Client: Which surface does my nanobody cover on this MD-2-related lipid-recognition domain-containing protein from Oppiidae?

Target: MYRLMCLAVLVAFVSAKGLPYKDCAHHEVTDFEITGCTTNPCTLHKGSNITVTVEFVANQDSATAELDLIAKIGELELPIPAPDKNACHFMKCPLKKGETHKLVYPATIPAAAPTIEADVTAKLKGEHGDLVCGTVHGDIQD

Starting nanobody: QVQLQESGGGLVQPGGSLRLSCAASGTDFSVNVMGWYRQAPGKERELVASIIDGWLTHYAESVEGRFTISRDNVKNTLYLQMNSLKPEDTAMYYCRDFLRKSWGQGTQVTVSS

Here is the predicted structure of the unmutated complex.
Amino acid sequence: MYRLMCLAVLVAFVSAKGLPYKDCAHHEVTDFEITGCTTNPCTLHKGSNITVTVEFVANQDSATAELDLIAKIGELELPIPAPDKNACHFMKCPLKKGETHKLVYPATIPAAAPTIEADVTAKLKGEHGDLVCGTVHGDIQD
Amino acid sequence: QVQLQESGGGLVQPGGSLRLSCAASGTDFSVNVMGWYRQAPGKERELVASIIDGWLTHYAESVEGRFTISRDNVKNTLYLQMNSLKPEDTAMYYCRDFLRKSWGQGTQVTVSS
């Protein structure tokens, strides 16, 4: 009897929270989620489908938004080609300064990716500079 | 521990081609992140190409479109196919394992007429 009541109470207080990340811009992001991640470092699984969700306050007017990804693996630093660099395909553009926008970006962890740890920095670039910038430490596992 | 051994260097005329090989051996060969560096006389060693096995390749701007990095998983060998060679490509070429931080001994490439 008591254990069932305790379980119901615990479920009632669960809420969604943003994933911690290292900001490299000016704290434009107000909510950040990656499917399957609750911590940073974040463990991701090869071949899995994920959704990256970013809510942010636009710091500029911009008709465009371009996604750049950079990985750092030890001393090696290299760009990761995004499947679609045009972020306006995944959020409403144009952006208006001061308004909140929501990017919903589906992605697949490549099945061929190595088992590796990397820092991944994502930048979203507008017409007048960076819209957002954040770094997450990824841990790619089977 | 990984041991790396480069081969395939030599003297070639401008516009020619060479294929460099880097044989990797050791007790734990799970090398997923490899690259090629080069060092010309009087210059710093520079990254030429890198590969994250099965996923991603990247090239220095000076060699993009002319050089191709690849890996043969059966032979555990890293390759650098170098086409349209220029005198500026003259250097000692080194294989690098980024995870184990290992170097090969180098193989000389000389491009001259």

Consultant: A mostly hydrophobic patch of strands and loops, around target I73 to P81 and P110 to P114. Numbering is sequential along each chain, not an antibody scheme. All structures and binding effects here are computed, and would need experiments to confirm them.

Client: Binder V33 grazes target L76 and I116, W55 touches target P110 and A113, and F98 touches target E75 and L76. Does V33W+W55S+F98L improve binding?

Consultant: No, a large predicted regression. No reliable pose emerges, and no single mutation can be blamed.

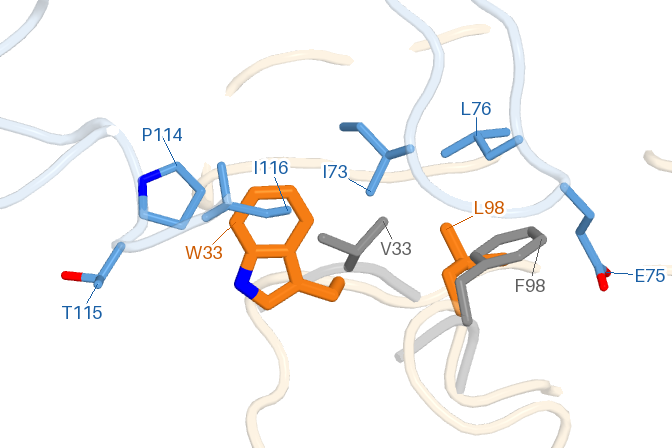
V33W and F98L overlaid on the earlier pose near target E75, L76 and I116, with old side chains gray, new ones orange and target residues blue. Throughout, dashed lines are the polar contacts of just the one model drawn; only those that persist from model to model count as bonds in the text.

Client: Does F98D alone, replacing the CDR3 ring against target E75 and L76, impair binding?

Consultant: Yes, predicted binding is severely impaired, with no credible pose. Aspartate probably repels E75 and offers L76 little hydrophobic surface.

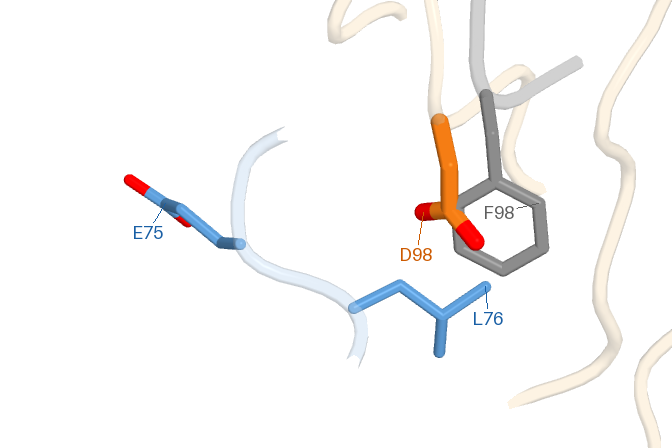
F98D beside target E75 and L76.

Client: In CDR2, H58 rests on target L78 and P79. So if I introduce H58D, does binding go down?

Consultant: No, it is predicted to go up. Aspartate touches the same pair, so the contacts don't explain the gain. This variant becomes the baseline.

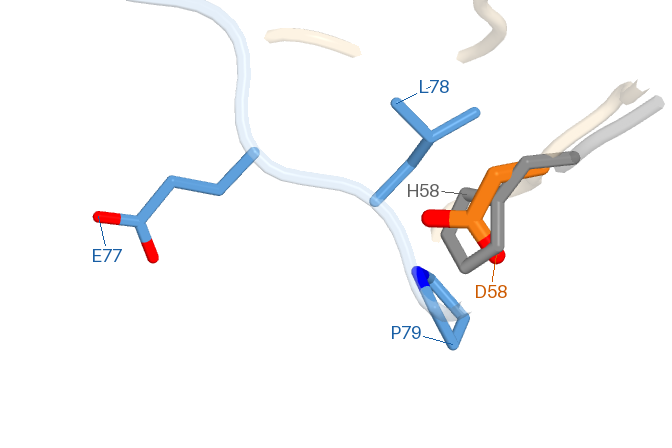
H58D beside target E77, L78 and P79.

Client: In this baseline, CDR2's W55 lies against target P114. Is W55F an improvement?

Consultant: No, modelled binding is neither better nor worse. Phenylalanine touches target P110, A113 and P114, but binder L56 loses target I80, perhaps an even trade. W55 stays.

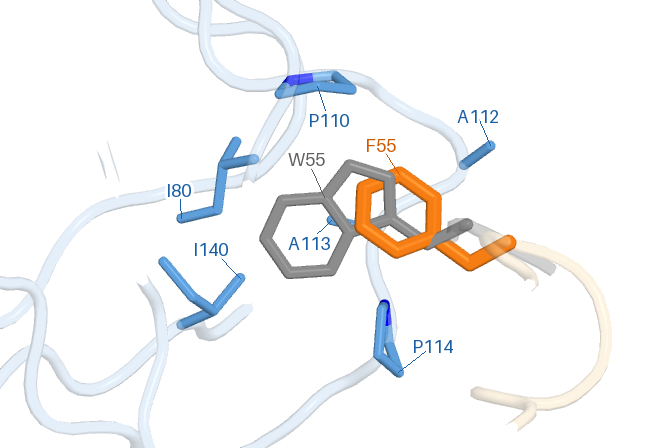
W55F among target I80, P110, A113 and P114.

Client: Does V33I+W55D+F98G impair binding? It alters V33's light contact with target L76 and I116, W55's with P114, and F98's with E75 and L76.

Consultant: Yes, the predicted damage is large, with no dependable pose. Removing both aromatic side chains plausibly strips away hydrophobic packing, though the three effects can't be separated.

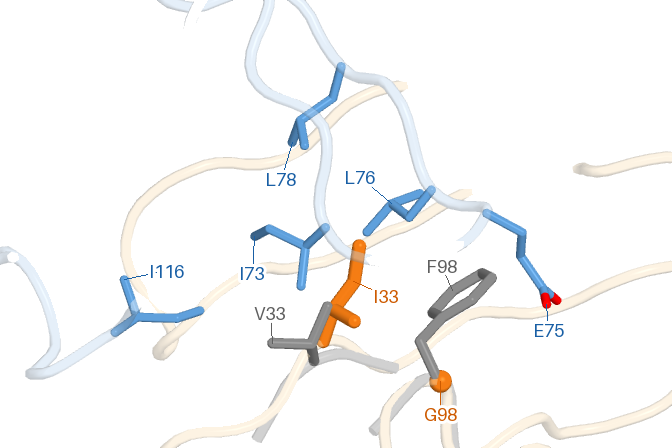
V33I and F98G overlaid on the earlier pose near target E75, L76 and I116.

Client: If I introduce W55Y at that contact with target P114, does binding go down?

Consultant: Yes, it drops in the prediction. Tyrosine keeps P114, while binder L56 again loses target I80. Unlike phenylalanine, it gains nothing in return, and its hydroxyl may suit this nonpolar patch poorly.

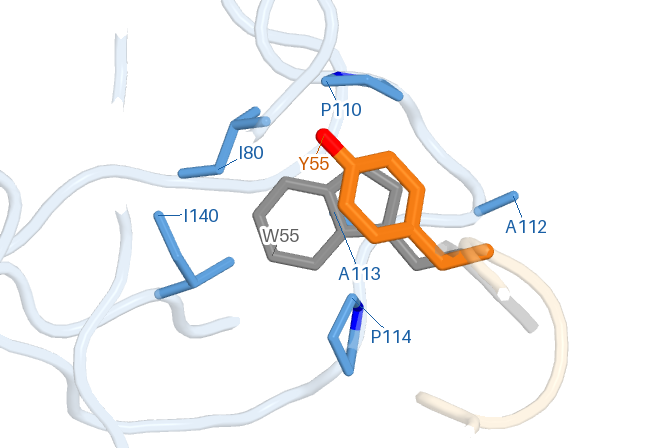
W55Y near target I80, P110 and P114.

Client: Binder L56 nestles against target L78, I80 and P81. Does L56F improve binding?

Consultant: No, a large computed regression, leaving no convincing pose. A rigid ring may not fit where leucine does.

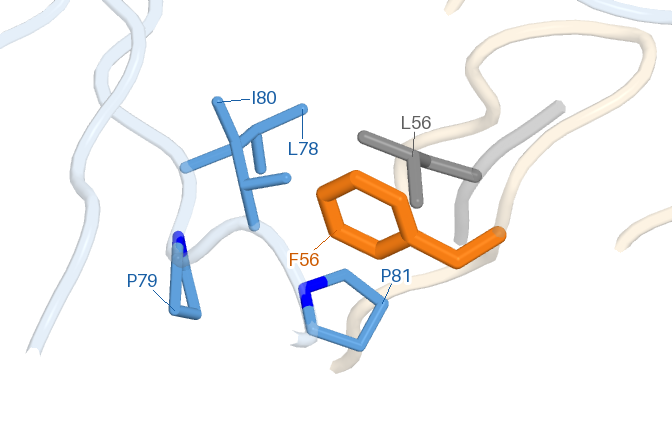
L56F beside target L78, I80 and P81.

Client: Does L56R, replacing the same leucine on those three residues, impair binding?

Consultant: No, predicted binding is left intact. Arginine keeps target L78 and hydrogen-bonds to the P79 backbone. Binder V33 gains target I116, and framework Y37 hydrogen-bonds to target E75, while binder I52 and D58 lose target I73 and P79, respectively. The flexible side chain seems to allow an even exchange. The baseline keeps L56.

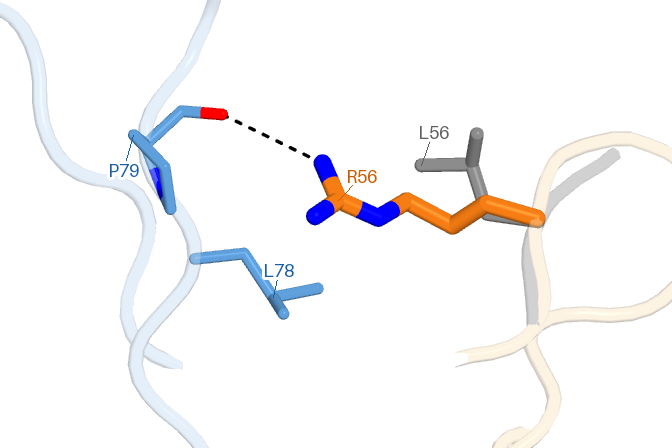
L56R near target L78 and P79, with the old binder overlaid on the new pose.

Client: CDR2's I52 touches target I73, L78 and P114. If I introduce I52V, does binding go down?

Consultant: No, it is expected to rise. Valine keeps all three contacts with one carbon fewer, so it may fit more comfortably. I52V joins the baseline.

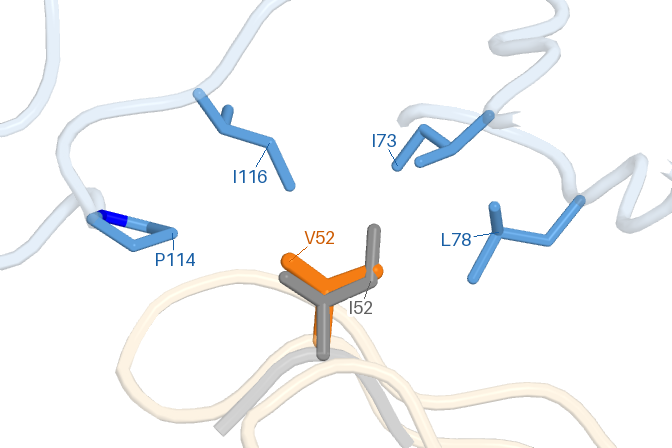
I52V among target I73, L78 and P114.

Client: Binder W55 now reaches target I80, A113, P114 and I140. Is W55F an improvement here?

Consultant: No, a predicted regression. Phenylalanine touches only target P110, and binder V52 loses target I73. This previously neutral mutation probably costs more now that tryptophan's larger ring is more fully engaged.

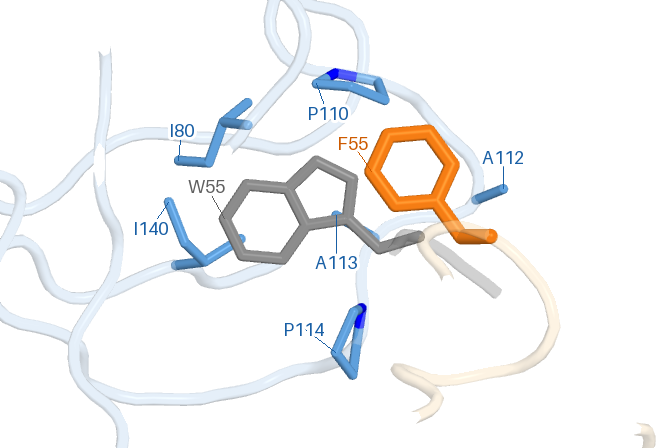
W55F near target I80, P110, P114 and I140.

Client: Beside W55 on that patch, binder D53 brushes target A112 and P114, and G54 brushes A112 and A113. Does D53E+G54S+W55Y impair binding?

Consultant: Yes, modelled binding is badly impaired. E53 touches target P114, S54 makes no lasting contact, and Y55 meets target P110, A112, A113 and P114. Losing tryptophan's reach to I80 and I140 may matter, as may binder V52 losing target I73, but no mutation is isolated.

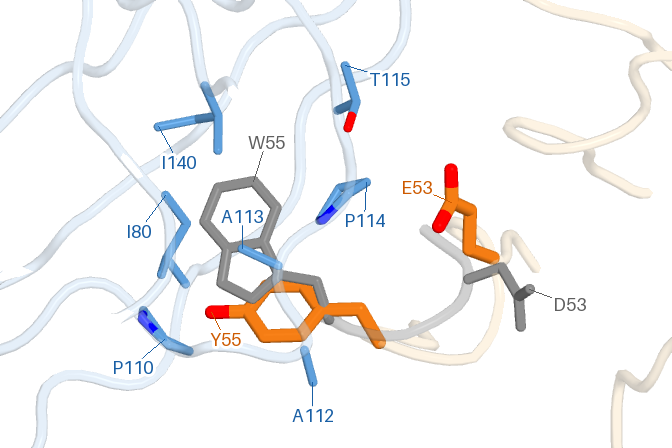
W55Y and D53E near target P110, A112, A113 and P114.

Client: Binder W55 covers that same patch, L56 touches target L78 and I80, and L99 skims target I73. With W55F+L56Y+L99W, does binding go down?

Consultant: Yes, predicted binding drops sharply, with no trustworthy pose. The earlier W55F and L56F results make those positions suspects, while L99W's share is unknown.

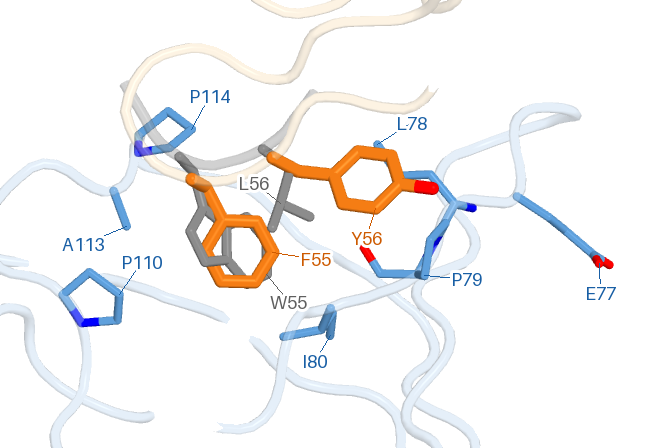
W55F and L56Y overlaid on the earlier pose near target L78, I80 and P114.

Client: Binder V52 sits against target I73, L78 and P114. Does V52L improve binding?

Consultant: No, a computed regression. Leucine keeps L78 and P114 but loses I73, and binder D58 loses target L78. With valine also ahead of isoleucine, this spot appears to prefer a compact side chain.

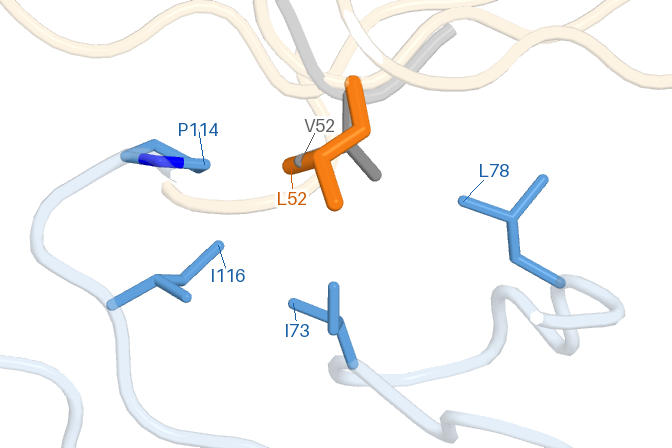
V52L among target I73, L78 and P114.

Client: In CDR1, S30 has no persistent contact with the target. Does S30R impair binding?

Consultant: No, predicted binding is about the same. Arginine finds no steady partner either, probably being too far away. S30 stays.

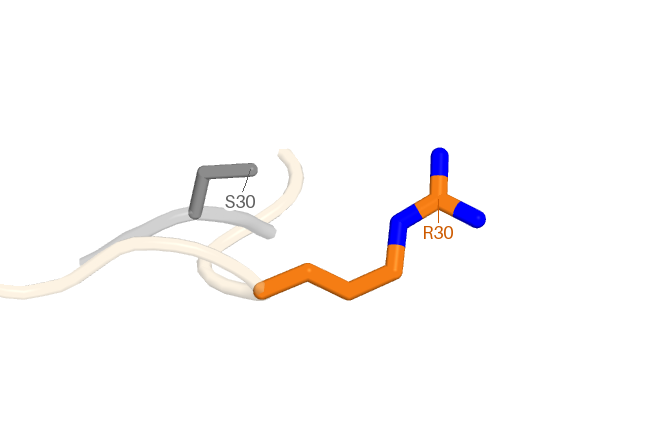
S30R with the old binder overlaid on the new pose and no target residue close enough to draw.

Client: Its neighbour V31 also lacks a stable target contact. If I introduce V31P, does binding go down?

Consultant: No, it goes up in the prediction. Proline makes no stable contact either, so contacts don't explain this; it might stiffen CDR1 in a useful shape. V31P joins the baseline.

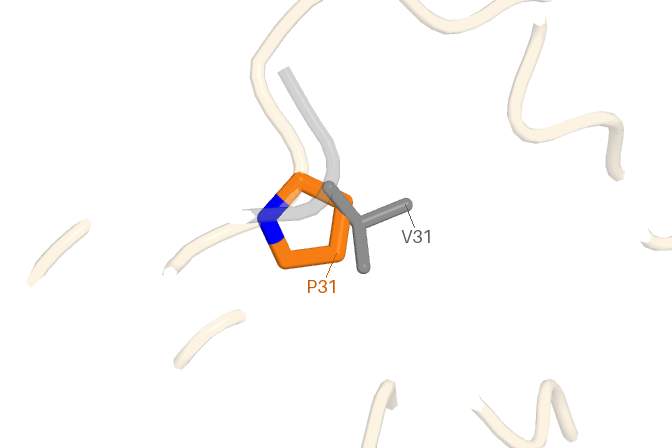
V31P, with no target residue near enough to show.

Client: Binder N32 grazes target P114, R96 forms a salt bridge with target E75, and F98 lies on E75 and L76. Is N32S+R96K+F98I an improvement?

Consultant: Yes, a predicted improvement. S32 settles against P114, K96 keeps the salt bridge and also packs against E75, and I98 retains both contacts. In the framework, Y37 gains a hydrogen bond to target E75, and L47 meets target L76. Smaller side chains may allow a closer approach, though none earns individual credit. All three enter the baseline.

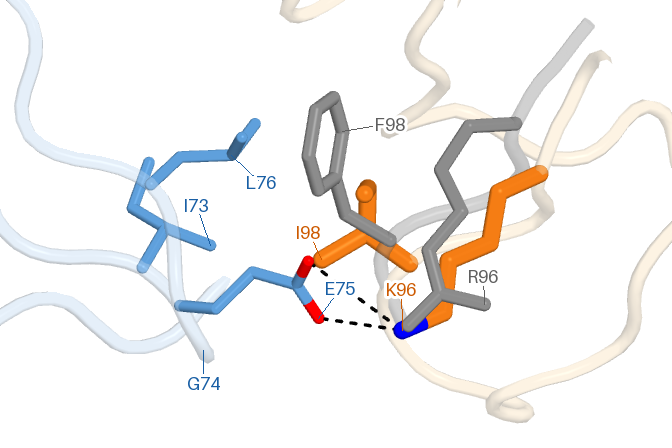
F98I and R96K near target I73, G74, E75 and L76.

Client: Binder S50 touches target L76, V52 meets I73, L78 and P114, and K96 pairs with E75. Does S50G+V52H+K96Y impair binding?

Consultant: Yes, severely in the prediction, and no reliable pose remains. Tyrosine cannot form the salt bridge, and histidine may crowd valine's site, but their shares are unresolved.

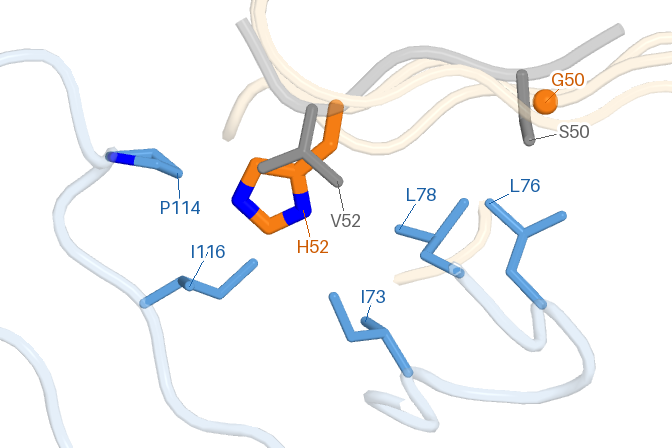
V52H and S50G near target I73, L76, L78 and P114.

Client: Which design comes out best overall?

Consultant: The one carrying V31P+N32S+I52V+H58D+R96K+F98I. It is predicted to bind far better than the start, with a confidently modelled interface.

Its sequence: QVQLQESGGGLVQPGGSLRLSCAASGTDFSPSVMGWYRQAPGKERELVASIVDGWLTDYAESVEGRFTISRDNVKNTLYLQMNSLKPEDTAMYYCKDILRKSWGQGTQVTVSS

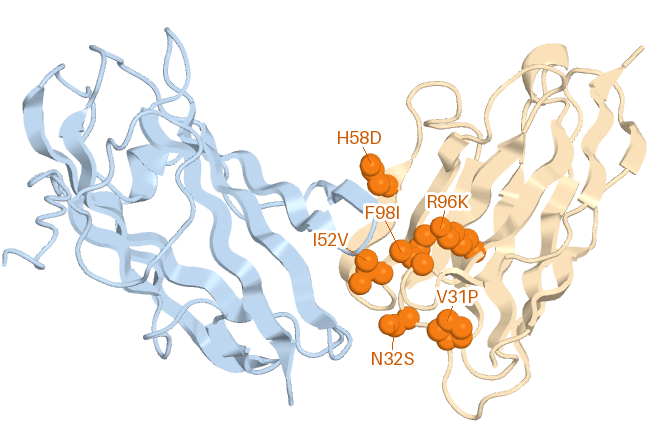
The final complex, with the target pale blue, the binder pale orange and side chains that differ from the start as orange spheres.

Client: So what does this target want from a binder?

Consultant: The predictions favor well-fitted hydrophobic side chains in CDR2: compact valine at 52 against target I73, L78 and P114, tryptophan at 55 spanning target I80, P110, A113 and I140, and leucine at 56 on target L78 and I80, though arginine is tolerated there. They also prefer aspartate at binder position 58 and proline at 31, for less clear reasons.

Around target E75 and L76, they favor a positive charge at binder position 96 and a hydrophobic residue at 98, supported by binder Y37, L47 and S50. Binder S32, K96 and I98 are supported only as a set. The predictions argue against aspartate at 98, aromatic rings at 56, larger residues at 52 and giving up tryptophan at 55.